The target was a BON domain-containing protein from Ensifer, with this sequence, possibly a single domain of it: MVLIAPDGGRPQERSADAAALLASIRCAVSSETTFDTGGLCFRLLGDVVIIEGVLRERDASDTIRRIAEEIAGAERVIVRIGCPLDLPEAK

The starting design was an 82-residue minibinder: SLVRKLMKEILAIAEKIGENGFKEEVKEIIKMLKKLSEKQLKRMSKYAKQMLKMHKEEGLPSEKALLTMRNVIKYAARKGNN

Co-folded model of the target and the binder:
């Protein structure tokens, strides 16, 4: 898809900041955790960061949420990470 | 000193990410790094290595990667001296 002009109004800084925000959160999550986070998907819906995936660490969701909120701001992060340890033999 | 070593390491990474371009962006990174303590620079060193990996392995474009470095410098500064 070819990027076109912004949505009018002059929001020149938004598209570059959005991509950088997601990359910053991925960078911090990868740097500050000891478990593999490569299975996580990061996307932006409006100004809310959505982090989704499945991880084997029971407390991974809380850890990742804390890291992401320090960067994106409180109330701007939704974490939907499943833990197979809470389910009977998911695979 | 350790501060000088960390500053050189992070700057070298920023230059690699910029692929010898984006000089104004790299200059801004230098200015921001000068404000950081030794502990903050240690944290930033880990982030910088991850950023280089994202650039090389995931294809994050140089401009976005350098902008991301500025963001994580702000994050490192907010964490204080812990």
């Amino acid at each position: 898809m070819v990027l076109i002009a912004p949505d009018g109004g002059r929001p020149q800084e938004r598209s570059a900041d959005a991509a950088a925000l997601l990359a910053s959160i991925r960078c911090a999550v990868s740097s500050e955790t000891t478990f593999d986070t490569g299975g996580l998907c990061f996307r932006l819906l409006g100004d809310v960061v959505i982090i989704e995936g499945v991880l084997r660490e029971r407390d991974a969701s809380d850890t990742i949420r804390r890291i992401a909120e320090e960067i994106a701001g409180a109330e701007r992060v939704i974490v939907r990470i499943g833990c197979p340890l809470d389910l009977p033999e998911a695979k | 000193s350790l501060v000088r070593k960390l500053m050189k390491e992070i700057l070298a990474i920023a230059e690699k990410i910029g692929e010898n371009g984006f000089k104004e962006e790299v200059k801004e990174i230098i200015k921001m790094l000068k404000k950081l303590s030794e502990k903050q620079l240690k944290r930033m060193s880990k982030y910088a290595k991850q950023m280089l990996k994202m650039h090389k392995e995931e294809g994050l474009p140089s401009e976005k990667a350098l902008l991301t470095m500025r963001n994580v410098i702000k994050y490192a500064a907010r964490k204080g001296n812990n």

The site was a helical surface of the target. Small side chains, among them A16, A20, A23, S24 and C27, made up much of it, accompanied by the charged R26, E32 and E70. The binder met this surface with its third and fourth helices. All structures and binding outcomes described here were computed, and none was measured. Each step made one change to the current lead, the best design up to that point, which was initially the starting design.

The first step, E58Y in binder helix 3, decreased predicted affinity sharply. E58 had formed a salt bridge with target R26, whereas the tyrosine variant could not be placed on the target with confidence. Tyrosine removed the negative charge and added a bulky ring, and either may have contributed to the loss.

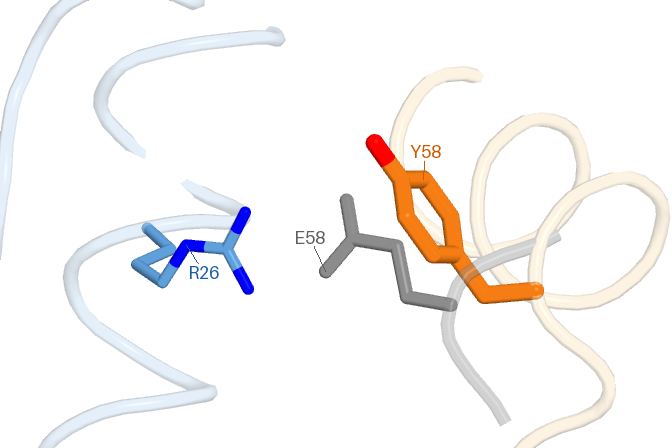
E58Y overlaid on the earlier design's pose near target R26, with the old side chain in gray, the new one in orange and the target residue in blue. In every panel, a dashed line is a polar contact in that particular model; the text counts only contacts that most of the models share.

Y47P, also in helix 3, underperformed the current lead in silico. The tyrosine had rested against target C27, S31 and E32 and formed a hydrogen bond to E32. No reliable binding geometry emerged for the variant. Proline lacks both an aromatic ring and a backbone amide hydrogen, so it probably gave up contact surface and may also have disturbed the helix.

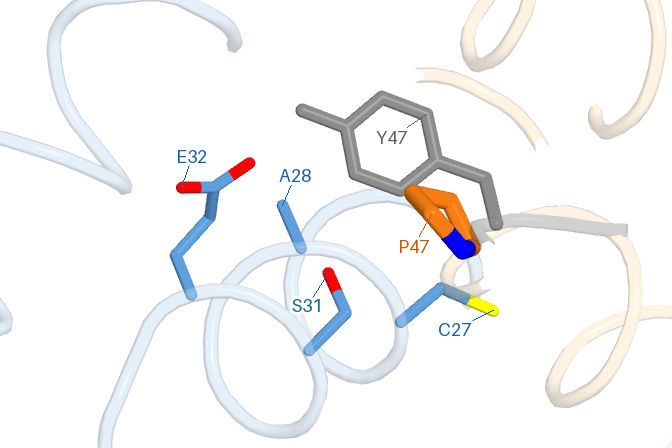
Y47P with target C27, A28, S31 and E32.

With Y75K in helix 4, predicted affinity was much lower. Y75 had lain against target E32, E70 and I71, with a hydrogen bond to E70. A lysine might seem well matched to two glutamates, yet the position of this variant on the target was uncertain. A flexible, positively charged chain was apparently no substitute for the broad ring and its hydroxyl.

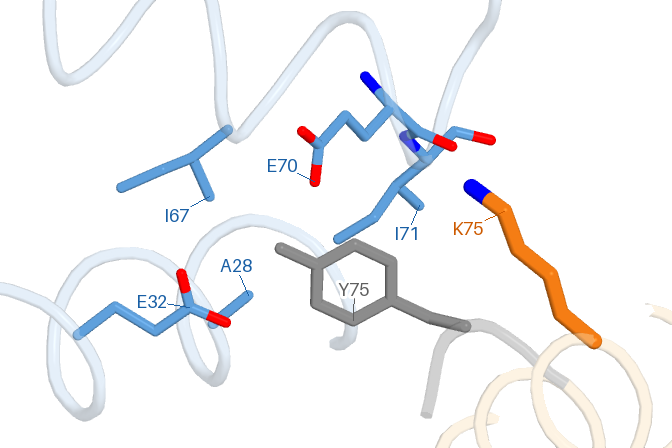
Y75K superimposed on the earlier pose, with target A28, E32, I67, E70 and I71.

Y75L, at the same position, lowered predicted affinity as well, though less severely. Leucine could in principle preserve some nonpolar contact with target I71, but it is shorter than tyrosine and cannot donate the hydrogen bond to E70. The modelled complex was too uncertain to show which shortcoming mattered more.

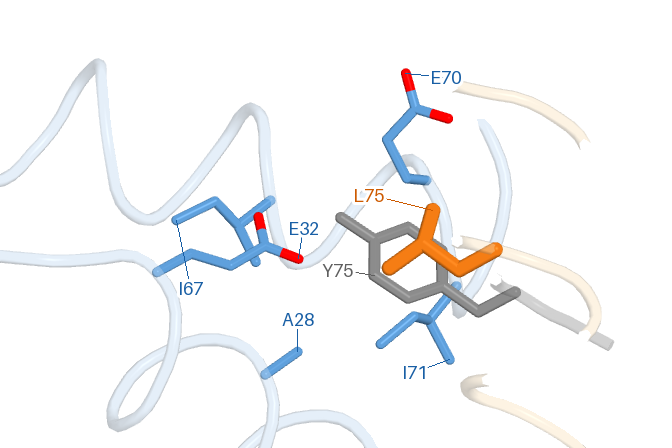
Y75L among target A28, E32, I67, E70 and I71.

The next step, T68L in helix 4, underperformed by a wide margin in silico. T68 had sat against target A23 and S24, whose small side chains allow another helix to approach closely. The leucine variant had no dependable placement, plausibly because its larger side chain did not fit between the two helices.

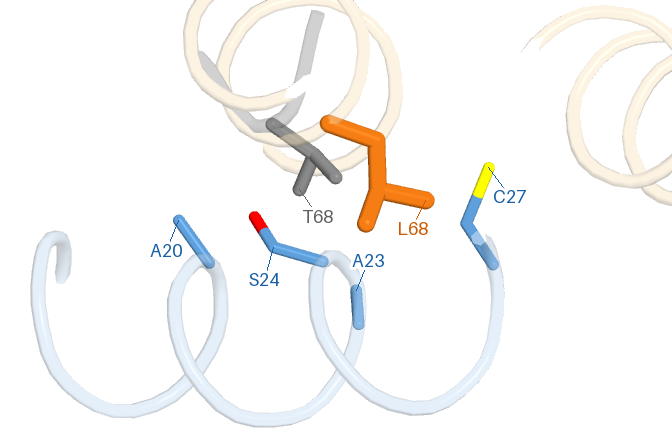
T68L laid onto the earlier pose, facing target A20, A23, S24 and C27.

Predicted affinity decreased with E58D. Aspartate retained the charge that had paired with target R26 but shortened the side chain by one methylene group, and the binding mode became uncertain. This suggested that charge alone was insufficient and that the salt bridge depended on the reach of glutamate.

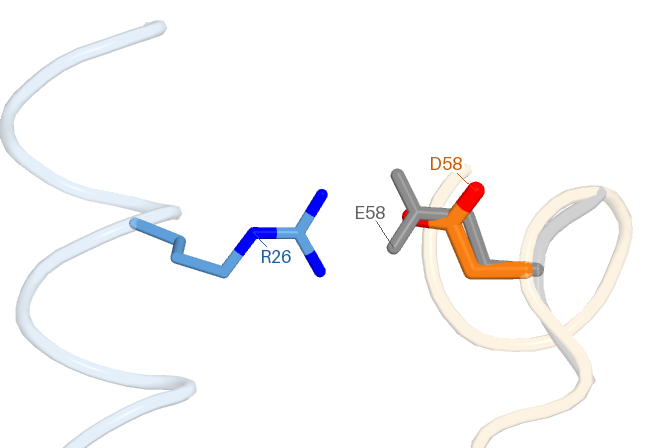
E58D overlaid on the earlier pose beside target R26.

T68I gave a lower predicted affinity than the current lead. Isoleucine shares the branched shape of threonine but is larger and has no hydroxyl, and no trustworthy arrangement against target A23 and S24 was obtained. Together with the leucine result, this pointed to a position suited to a small, partly polar residue, although size and polarity were not tested separately.

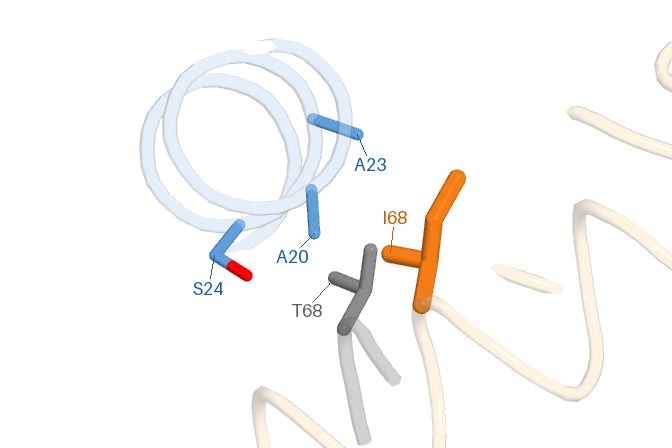
T68I opposite target A20, A23 and S24.

Y47E produced a large decrease in predicted affinity. The ring that had covered target C27, S31 and E32 gave way to a carboxylate, and the variant could not be positioned reliably. Lost packing, compounded by repulsion from target E32, was a likely explanation. The starting design remained the current lead.

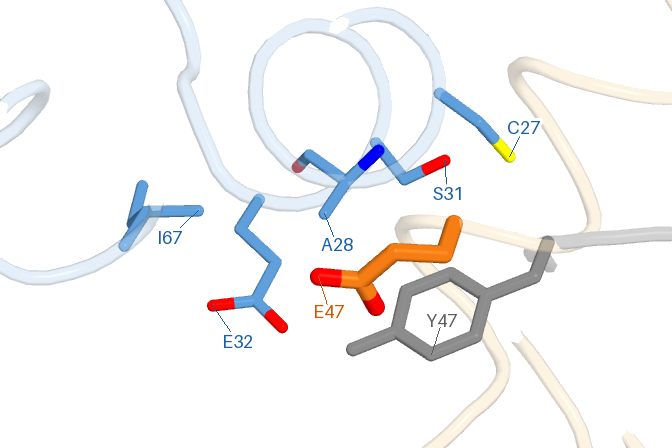
Y47E superimposed on the earlier pose, with target C27, A28, S31, E32 and I67.

K64I, in helix 4, increased predicted affinity greatly. The lysine had only grazed target A19 and A20, whereas isoleucine packed against A16, A19 and A20. Binder L60, in the adjoining loop, also gained contact with target A23. Alanine methyl groups offer a charged residue no partner, so a compact hydrophobic side chain probably complemented this patch better. The change was carried forward.

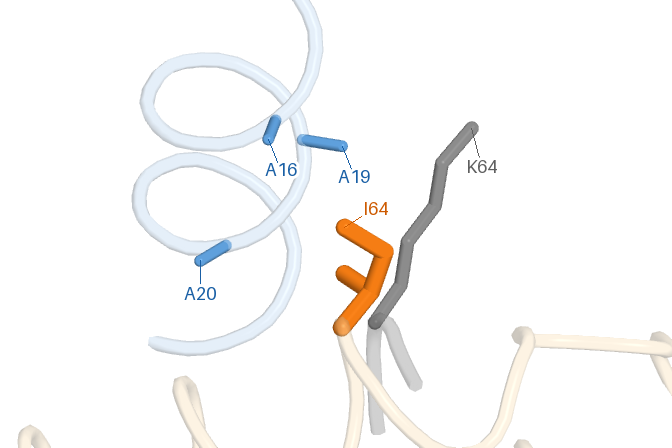
K64I against target A16, A19 and A20.

Made on that background, N71T in helix 4 underperformed in silico. The asparagine had formed a hydrogen bond with target S24, while threonine touched the same serine without that bond. Further along the helix, binder K79 lost its salt bridge to target E70. Added contact between binder L67 and target A16 apparently did not make up for these two polar interactions, and N71 was retained.

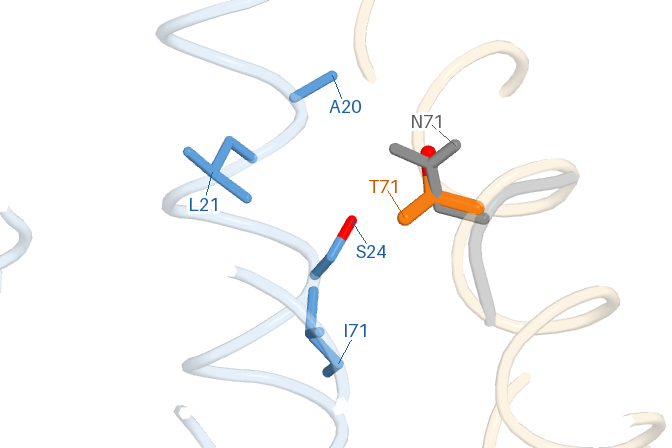
N71T with target A20, L21, S24 and I71.

Predicted affinity was far lower after M54E in helix 3. In the current lead, the methionine lay across target A23, R26 and C27. Glutamate might have paired with the arginine, but no well-defined complex resulted. The likely cost was that of placing a charge where a nonpolar chain had covered alanine and cysteine, one helical turn from the binder's own acidic E58.

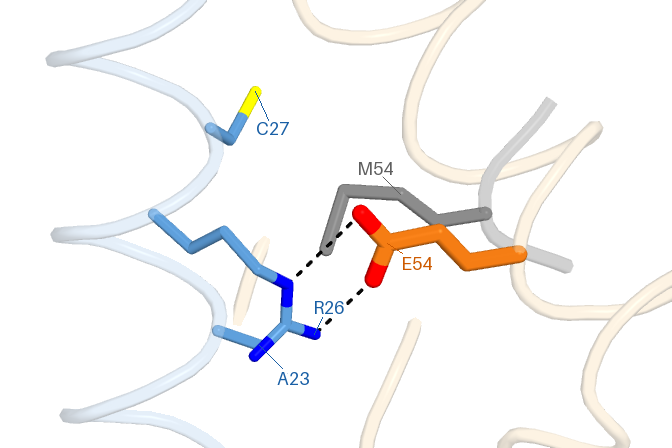
M54E facing target A23, R26 and C27.

Y47S markedly underperformed the current lead in silico. Serine made only marginal contact with target C27 and S31, and both the packing and the hydrogen bond that tyrosine had made with E32 were gone. A hydroxyl on so short a side chain seemed unable to stand in for a residue that spanned this part of the site.

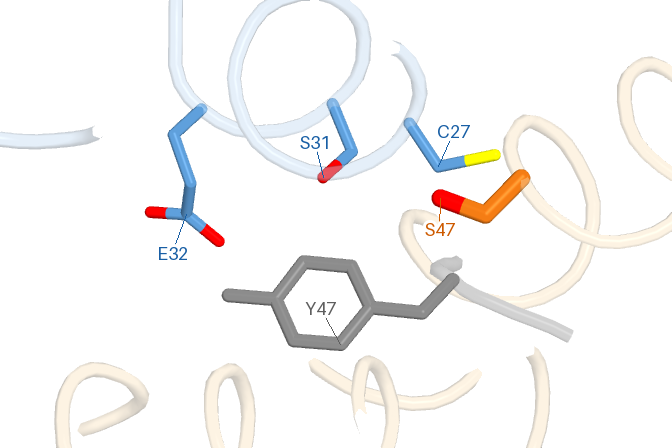
Y47S near target C27, S31 and E32.

With Y47F, predicted affinity was higher. Phenylalanine gave up the hydrogen bond to target E32 but kept the packing against C27, S31 and E32 and extended it to A28. Elsewhere, binder R43 came into contact with target E32, and binder Y75 lost contact with target A28. Set beside the proline, glutamate and serine variants, this implied that the aromatic ring was the useful feature at position 47 and that the hydroxyl was dispensable. F47 joined I64 in the current lead.

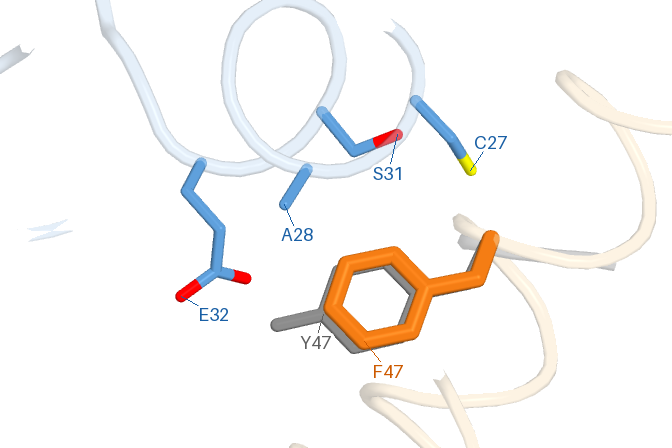
Y47F alongside target C27, A28, S31 and E32.

M54V decreased predicted affinity steeply. Methionine had reached target A23 and R26, and with valine the binder's placement was no longer credible. Since valine is also nonpolar, hydrophobicity alone did not appear to satisfy this position. Its short, branched side chain probably could not cover the same distance, and it is also less favorable in a helix.

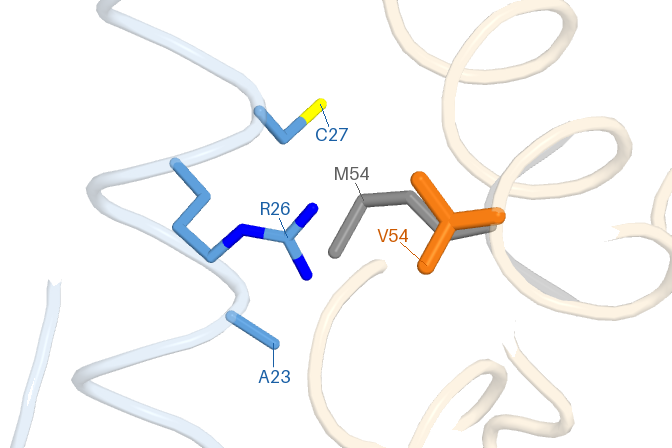
M54V laid onto the earlier pose, with target A23, R26 and C27.

V72L, in helix 4, outperformed the current lead in silico. Valine had contacted only target S24, while leucine reached both S24 and C27. The additional carbon presumably filled space at the interface, enough to outweigh the loss of contact between binder F47 and target A28. L72 was kept along with the two earlier changes.

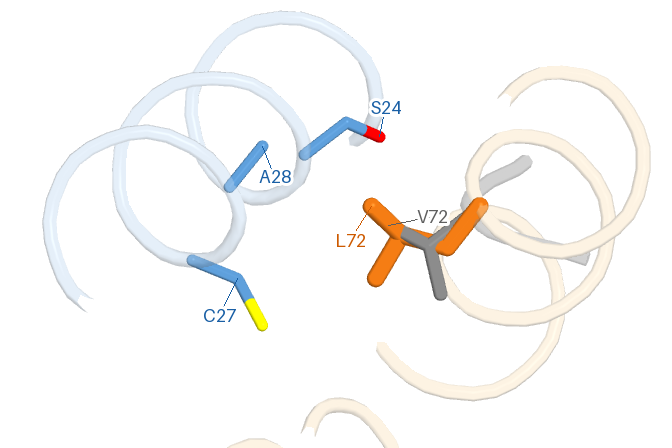
V72L beside target S24, C27 and A28.

A further enlargement at that position, L72F, left predicted affinity much lower. Where leucine had fitted against target S24 and C27, phenylalanine yielded no convincing bound arrangement. The series of valine, leucine and phenylalanine suggested a space of limited size, with room for a longer aliphatic chain but not for a rigid ring.

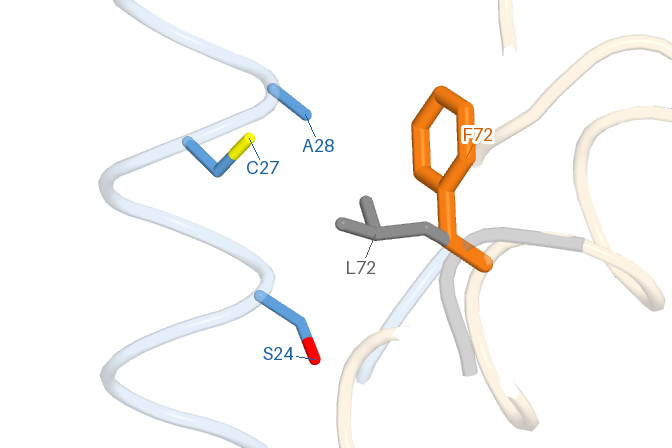
L72F overlaid on the earlier pose, with target S24, C27 and A28.

E58N decreased predicted affinity and was not kept. The salt bridge to target R26 disappeared, the neutral asparagine found no consistent partner on the target, and binder L60 lost its contact with target A23. Along with the tyrosine and aspartate variants, this supported the view that position 58 benefited from both the charge and the length of glutamate.

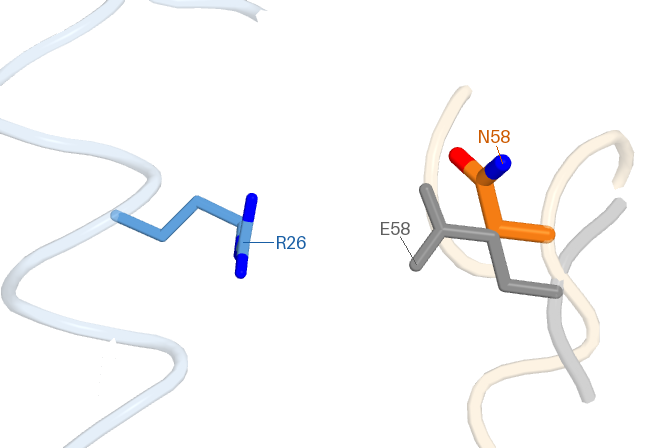
E58N near target R26.

The best design overall was Y47F+K64I+V72L, whose predicted affinity was far higher than that of the starting design. Its sequence was: SLVRKLMKEILAIAEKIGENGFKEEVKEIIKMLKKLSEKQLKRMSKFAKQMLKMHKEEGLPSEIALLTMRNLIKYAARKGNN

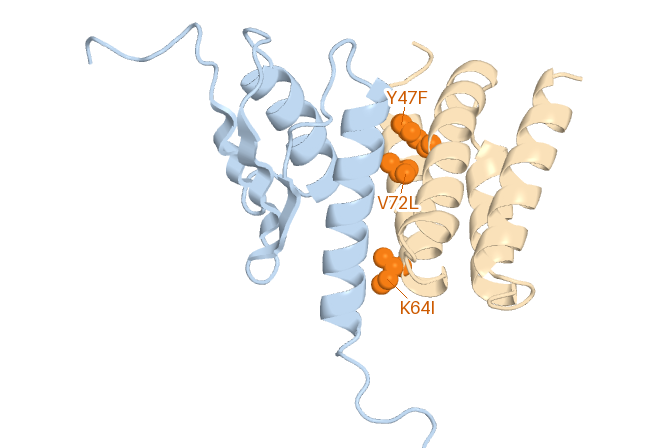
The whole final complex, with the target in pale blue, the binder in pale orange and the side chains changed by Y47F+K64I+V72L as orange spheres.

Taken together, the predictions favored a binder that covered the target's small side chains with nonpolar groups of closely matched size. Binder I64 and L67 lay over the alanine patch around target A16 and A20, while L60 and the long, flexible M54 met target A23. Around target C27, which binder Q50 and M51 also contacted, the preferred residues were an aromatic ring at position 47, with phenylalanine ahead of tyrosine, and a leucine at 72. Position 68 was best left as a small threonine, which in the final model packed against target A23 and S24 and formed a hydrogen bond to the backbone of A20.

At the polar parts of the site, the predictions favored glutamate at binder position 58 for target R26, asparagine at 71 for target S24, and tyrosine at 75 against target E32, E70 and I71, its hydrogen bond going to E32 in the final model. Binder R43 and K46 formed salt bridges with target E32, as did R78 and K79 with target E70, although no step tested these four positions. The changes to avoid, on this computed evidence, were removing the ring at 47 or 75, adding bulk at 68, placing a ring at 72, shortening or charging the side chain at 54, and giving up the reach or polar partner of 58 or 71.